The starting design is a 73-residue helical minibinder directed at the C-terminal domain of a bacterial transcriptional regulatory protein. It meets the target with its second and third helices and the loop between them. All structures described here are computed models of the complex, and all binding outcomes are predictions drawn from them, not measurements.

Target sequence: MARVKAVLRRAGAPSVQAAGLVLDEGRSIATLHGRDLDLTAVEFKLLSFLTANPGRIYSRTQLMDRIYPAQRTVGDRTIDSHIKKLRKKIALAAPDEDLIHSVYGVGYKFEAETMI

Starting binder: PHPEEDIINTIIALIIILTVIYLYRRGIPLDKRIVRRLYRLAKLLIYSADDAGDYGMYLLDRFRKIRKRIRAQ

Predicted structure:
């Protein structure tokens, strides 16, 4: 009997679902608890990249490389601005949750807090 | 633009955050419900202000950690 429990160890799926976060890659639409976050293309890419490996810390350089290919590296410091806007949209949809965390001197990560 | 509103929002958020941090460090008991509401307000004020800067984000993160510790009691 083939078990998918070993597959459930894949990064991101359990904690993302537990947070009530749903990402539709085909439409670039993210919902949190059924509420559309109304993300820009950059904000969706950031969220999608961070949620692919929950708990993993990505440096600003890693986020810049993912979001802005080499021909579009202008405005690299704007990652902080995009993260802030993403955090605001999350806070408006779920004021008690903190999904995107700053790690001082290192970068950003996705980590859903337990609400117990 | 709304530069006055951003400055006011930032100041209000900083007052909230610094007051909670101060009271927590002094060991003064903090009501879980009040801390939750203040955190939600400070968070939205910081995220809405374009000029909050890295220091405002740092202080908000310290507040988040205090709230998490108070909830765990």

On binder helix 2, R36, Y39, R40 and K43 engage an acidic target loop spanning P95 to D98. Binder residues L44, Y47, S48 and A49 lie against the target helix that carries K84, R87, K88, A91 and L92. Helix 3 adds salt bridges to target D96 and E113 and places its own D54 near target D80. Each variant is made from, and compared with, the best design so far, called the parent sequence.

The first variant combines Y39S, R40H, Y47Q and S48E. In the parent sequence, Y39 hydrogen-bonds to target D98, R40 pairs with target D96, Y47 lies along the target helix and S48 hydrogen-bonds to target K88. The variant comes out far behind in the prediction. The model finds no reliable placement for it, plausibly because so much of the helix 2 contact surface changes at once.

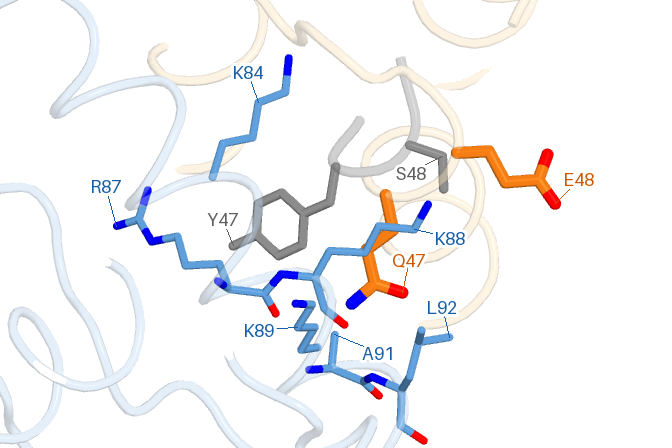
Y47Q and S48E, laid onto the parent pose near target K84, R87 and K88, with old side chains gray, new ones orange and target residues blue. The close-ups each come from a single predicted structure, whose polar contacts are dashed; some don't hold up in repeat predictions, and the text doesn't count them.

I46M and K68L alter residues that only graze target K84 and E113, respectively. The pair is expected to help and is carried forward. The new side chains remain just as marginal, although binder R64 gains packing against target E113. The benefit may be indirect, as the mutated residues' own contacts do not explain it.

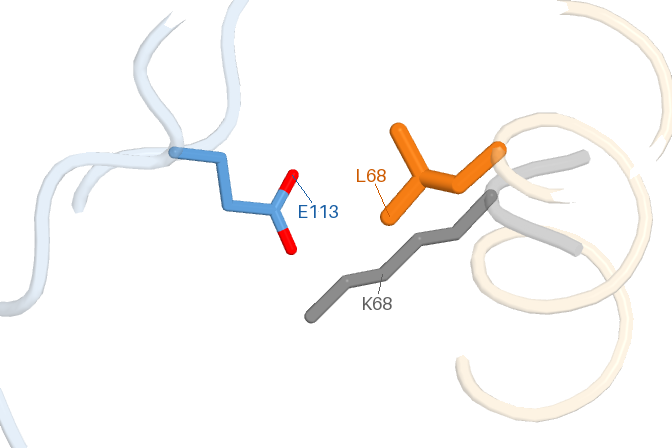
K68L beside target E113.

D50R changes a loop residue at the fringe of target S81 and K84, and M57Q replaces a methionine that now rests on target K84. The mutations are predicted to be tolerated, with no clear gain, and the parent sequence stays. Q57 hydrogen-bonds to target R87 and R50 remains peripheral, while binder A52 loses a backbone hydrogen bond to target K84. The gain and loss may cancel.

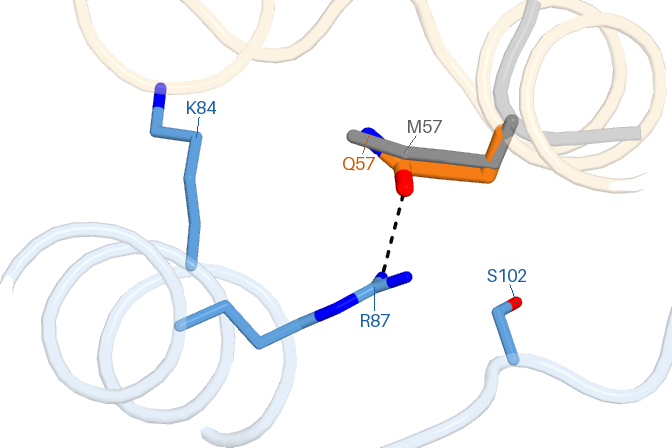
M57Q with target K84, R87 and S102.

Y47S and M57I come next. In the parent sequence, Y47 hydrogen-bonds to target R87 and packs against R87, K88 and A91, while M57 contacts target K84. By the model, this variant is much less likely to bind. Its pose is uncertain. Serine probably cannot cover the surface that the aromatic ring does, though isoleucine may contribute to the loss.

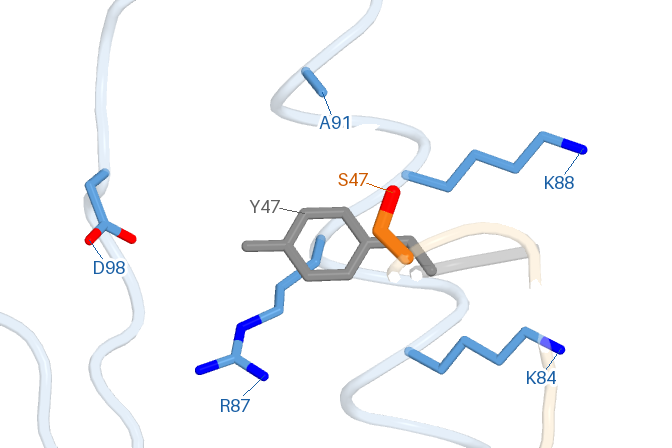
Y47S facing target R87, K88 and A91.

R36W, Y39E, M57F and R64V span both contact helices. R36 and R64 form salt bridges with target D96 and E113, respectively, Y39 bonds to target D98, and M57 leans on target K84. The combination is predicted to be severely damaging, and no dependable complex emerges. Removing positive charges while placing a glutamate beside target D98 would be expected to suit this acidic region poorly.

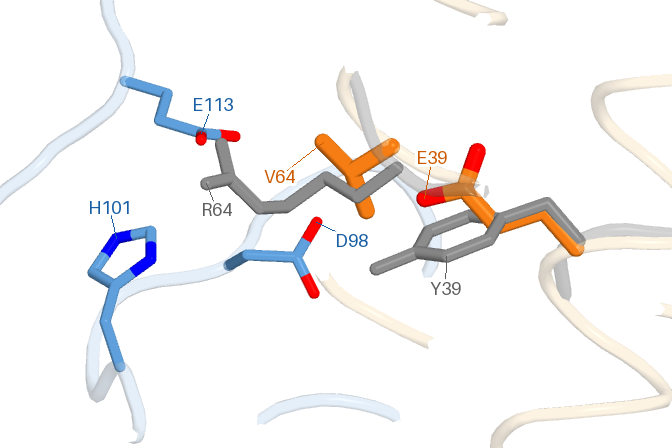
R64V and Y39E, laid onto the parent pose near target D98, H101 and E113.

Another variant carries K43F, R64K, L68M and R71E. K43 bonds to the backbone of target P95 and E97 and pairs with D98, and R64 contacts target D98, H101 and E113. L68 only skims the target, and R71 has no consistent partner. The variant underperforms badly in silico and cannot be placed with confidence. Phenylalanine offers none of lysine's polar interactions, a likely cause that is not tested alone.

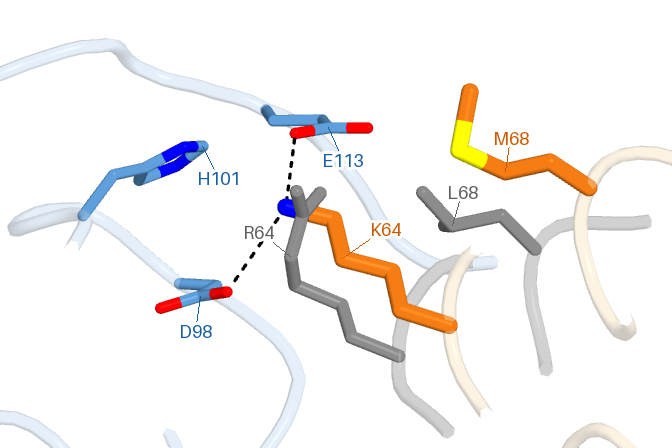
R64K and L68M near target D98, H101 and E113.

Y47W, A49Q, R64N and R67K involve the tyrosine on the target helix, a residue whose backbone bonds to target K84, and arginines paired with target E113 and D96. Together they are expected to hurt greatly. The model settles on no clear pose. A larger ring at position 47 or the missing charge at 64 could each be responsible.

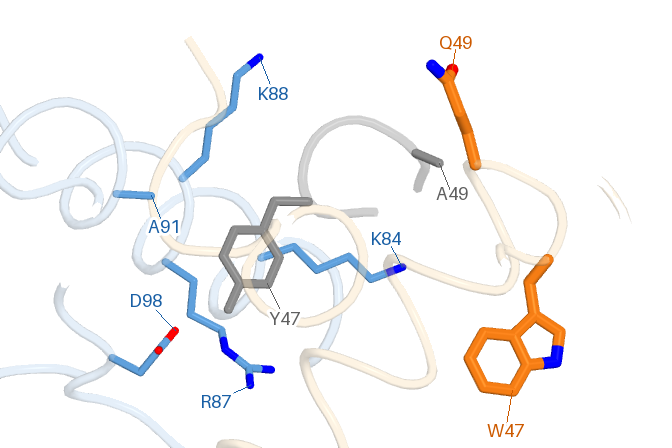
Y47W and A49Q, laid onto the parent pose near target K84, R87 and K88.

K43R and R67Y change the lysine held by the target's acidic loop and an arginine paired with target D96. This variant falls far behind in the prediction. R43 keeps the lysine's interactions, Y67 packs against target M115 and bonds to its backbone, and binder R64 loses packing on target E113. The bulkier groups may fit less well, but the contacts do not account for so large a drop.

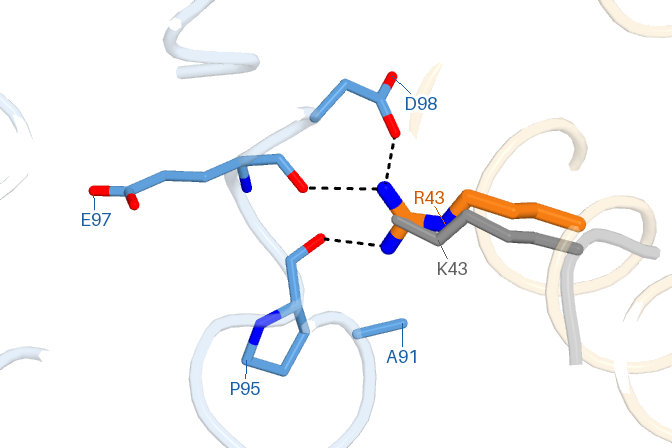
K43R with target P95, E97 and D98.

D54E and M57D both lie on helix 3. D54 pairs with target R60 and touches Y104 but sits near the like-charged target D80, while M57 rests on target K84. The mutations are predicted to be advantageous and enter the parent sequence. E54 keeps the favorable contacts, sheds the close approach to D80 and bonds to the backbone of target G105. D57 forms a salt bridge with target R87 and packs against S102. Better charge matching at either or both positions probably explains the gain.

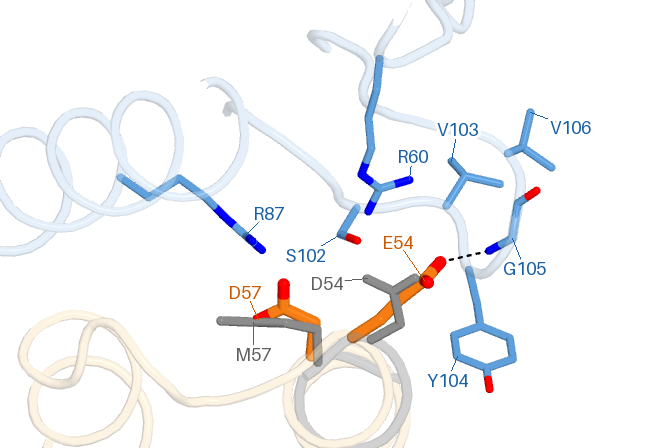
D54E and M57D among target R60, R87, S102, Y104 and G105.

The next variant contains R40M, D50Q, E54Q and D57Y. D50 is peripheral, whereas R40, E54 and D57 pair with target D96, R60 and R87, respectively. The model rates binding as far less likely and gives no trustworthy pose. All the replacements are neutral, which suggests that complementary charges help to orient the binder.

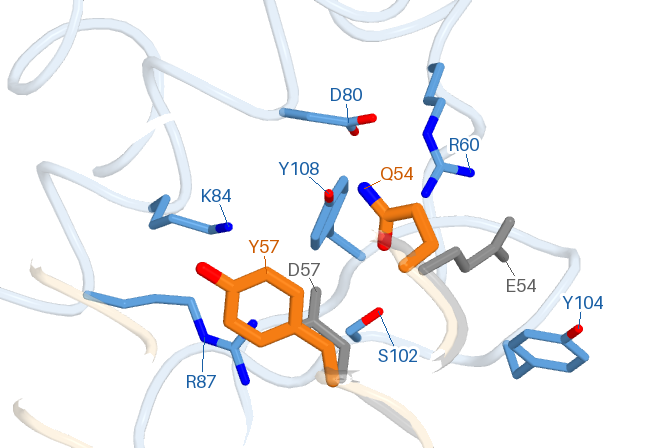
E54Q and D57Y, laid onto the parent pose near target R60, R87 and Y104.

A49S, A52S, G56A and D61E are modest chemical changes in the loop and helix 3. The A49 backbone bonds to target K84, A52 just reaches that lysine, and G56 and D61 make no lasting contact. The variant outperforms the parent sequence in silico and replaces it. S49 retains the backbone bond, S52 engages target K84 through both backbone and side chain, and E61 brushes target H101. The added hydrogen bonding may help, and A56, though away from the target, may steady helix 3.

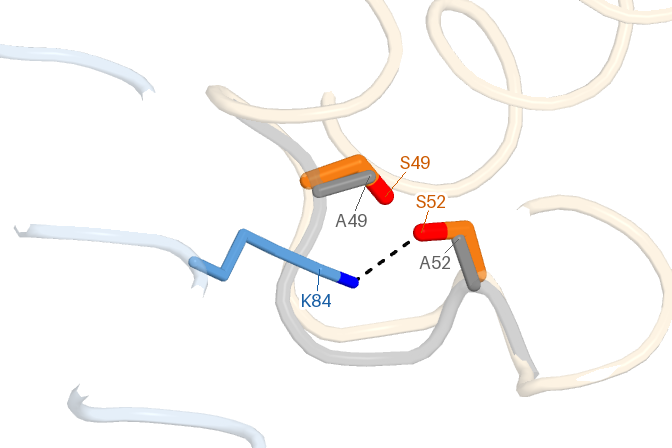
A52S and A49S around target K84.

L44M, S49T, D57K and Y58F affect residues that contact target L92, K84, R87 and Y104, respectively. The set is predicted to be highly damaging. K57 finds target D80 and Y108 but lacks the R87 salt bridge and approaches the positive target R60. The other mutated positions keep their partners, yet binder S48 and S52 lose hydrogen bonds to target K88 and K84, and binder Y55 leaves target Y104. The charge reversal is a plausible, unproven source of this disturbance.

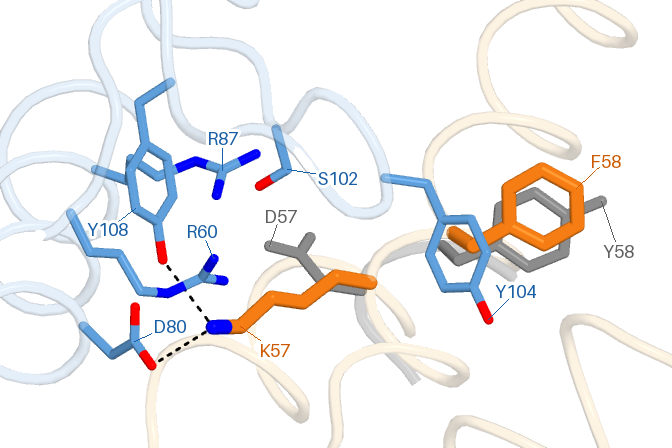
D57K and Y58F with target R60, D80, R87, Y104 and Y108.

H2S and R71L lie near opposite ends of the binder, where neither original residue holds a persistent contact with the target. The variant comes out far behind in the prediction, with its position on the target unresolved. The contacts offer no explanation.

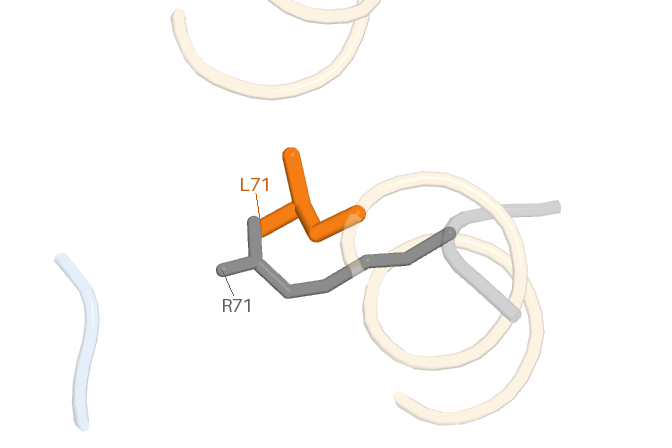
R71L, with no target residue close enough to be drawn.

Of the residues changed by D6S, R33E, R67V and I70V, only R67 steadily meets the target, through a salt bridge with D96. This variant comes out ahead in the prediction and becomes the parent sequence. V67 packs against target I116, as binder R36 and Y39 now do. Binder R64 gains a salt bridge with target D98 while losing contact with H101. Nonpolar packing around the target's terminal isoleucine may outweigh the lost charge pair, although the other mutations could also contribute.

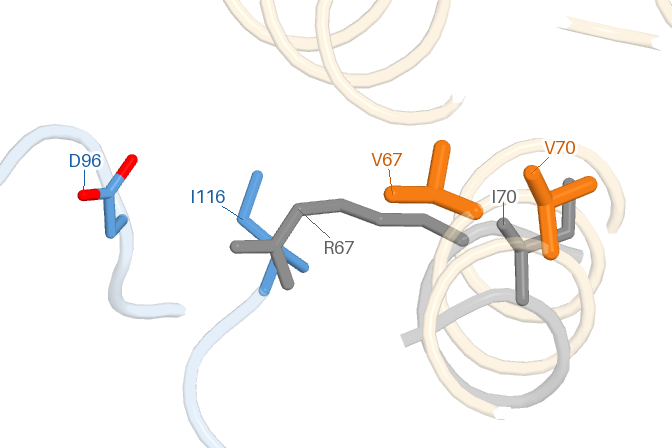
R67V and I70V with target D96 and I116.

Y47Q and Y55K replace tyrosines that rest on the target helix and on target Y104, respectively. They are expected to hurt substantially, and the modeled complex is poorly defined. Flexible polar side chains probably cannot reproduce the packing of these rings.

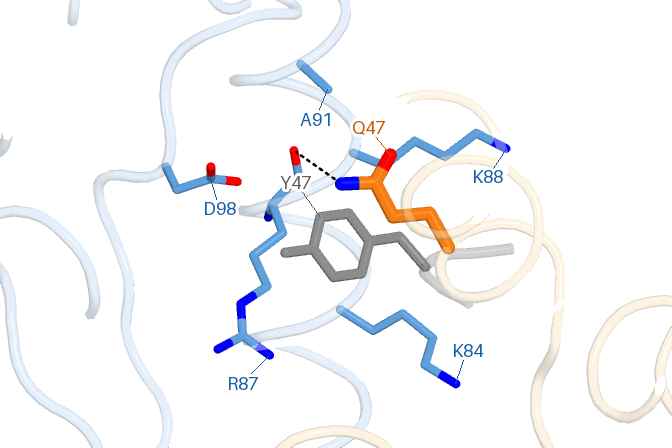
Y47Q near target R87, K88 and A91.

R36Q alters an arginine that pairs with target D96 and touches I116, and Y58V alters a ring lying against target Y104. The variant underperforms in silico. Q36 retains only a hydrogen bond to target D96, while V58 still reaches Y104. Binder Y39, Y55 and R64 lose contacts with target I116, Y104 and T114, respectively. Less charge and less bulk may loosen both ends of the interface.

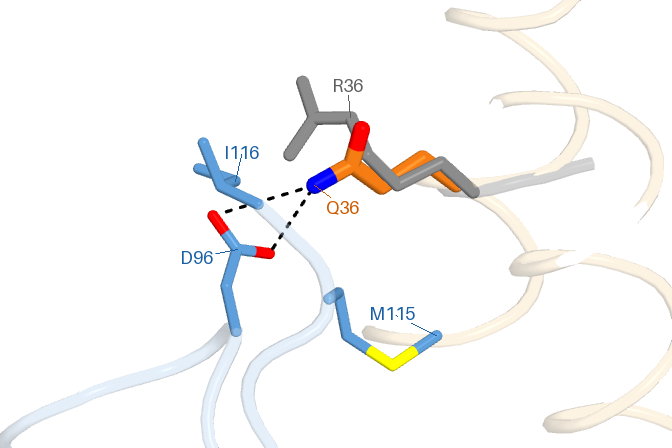
R36Q with target D96, M115 and I116.

Y47W and S49Y enlarge the tyrosine against target R87, K88 and A91 and the serine whose backbone bonds to target K84. By the model, the variant is far less likely to bind. It has no well-supported pose, possibly because the larger rings crowd the target helix or because the tyrosine hydroxyl at position 47 is missed.

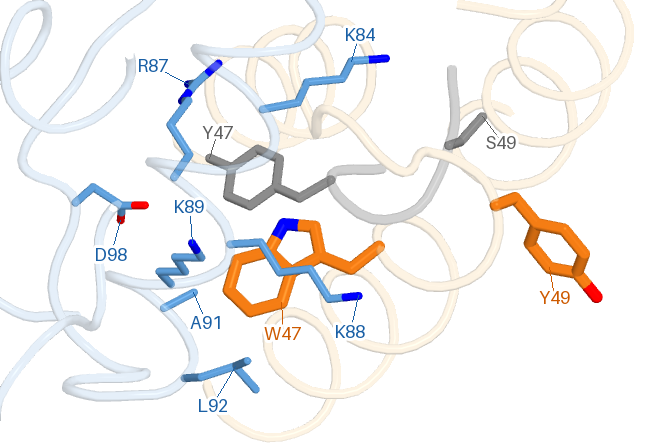
Y47W and S49Y, laid onto the parent pose near target K84, R87, K88 and A91.

The best design overall is the parent sequence that follows from D6S, R33E, R67V and I70V. It also retains I46M, K68L, D54E, M57D, A49S, A52S, G56A and D61E. It comes out far ahead of the starting design in the prediction, and its interface is modeled with confidence.

Final binder: PHPEESIINTIIALIIILTVIYLYRRGIPLDKEIVRRLYRLAKLLMYSSDDSGEYADYLLERFRKIVLRVRAQ

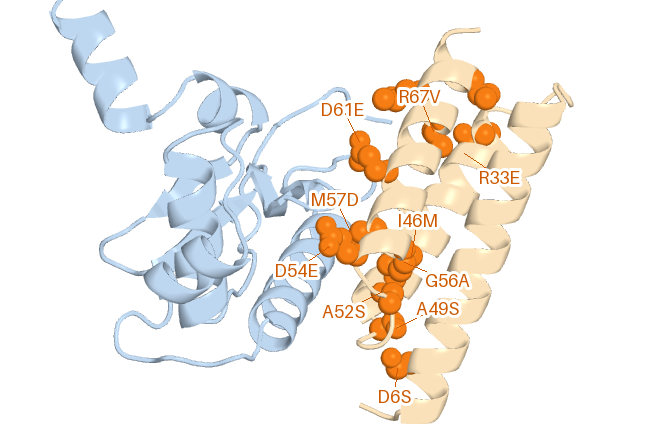
The final complex, with the target pale blue, the binder pale orange and side chains that differ from the start as orange spheres.

The predictions favor a binder that complements two oppositely charged regions of this target, although every variant combines mutations and preferences at single positions remain inferences. On the acidic side, binder R36, R40, K43 and R64 supply positive charge to target D96, D98 and E113, supported by a tyrosine at 39. On the basic side, a glutamate at binder position 54 and an aspartate at 57 pair with target R60 and R87. Small polar residues at binder positions 48, 49 and 52 provide hydrogen bonds to target K88 and K84.

For packing, the models favor tyrosine at binder position 47 and leucine at 44 against the target helix, tyrosines at 55 and 58 against target Y104, and aliphatic residues at 67 and 68 against target I116. They disfavor variants that replace binder Y47, put bulky residues at 49, strip positive charge from 36, 40, 43 or 64, or neutralize or reverse the acidic patch at 54 and 57.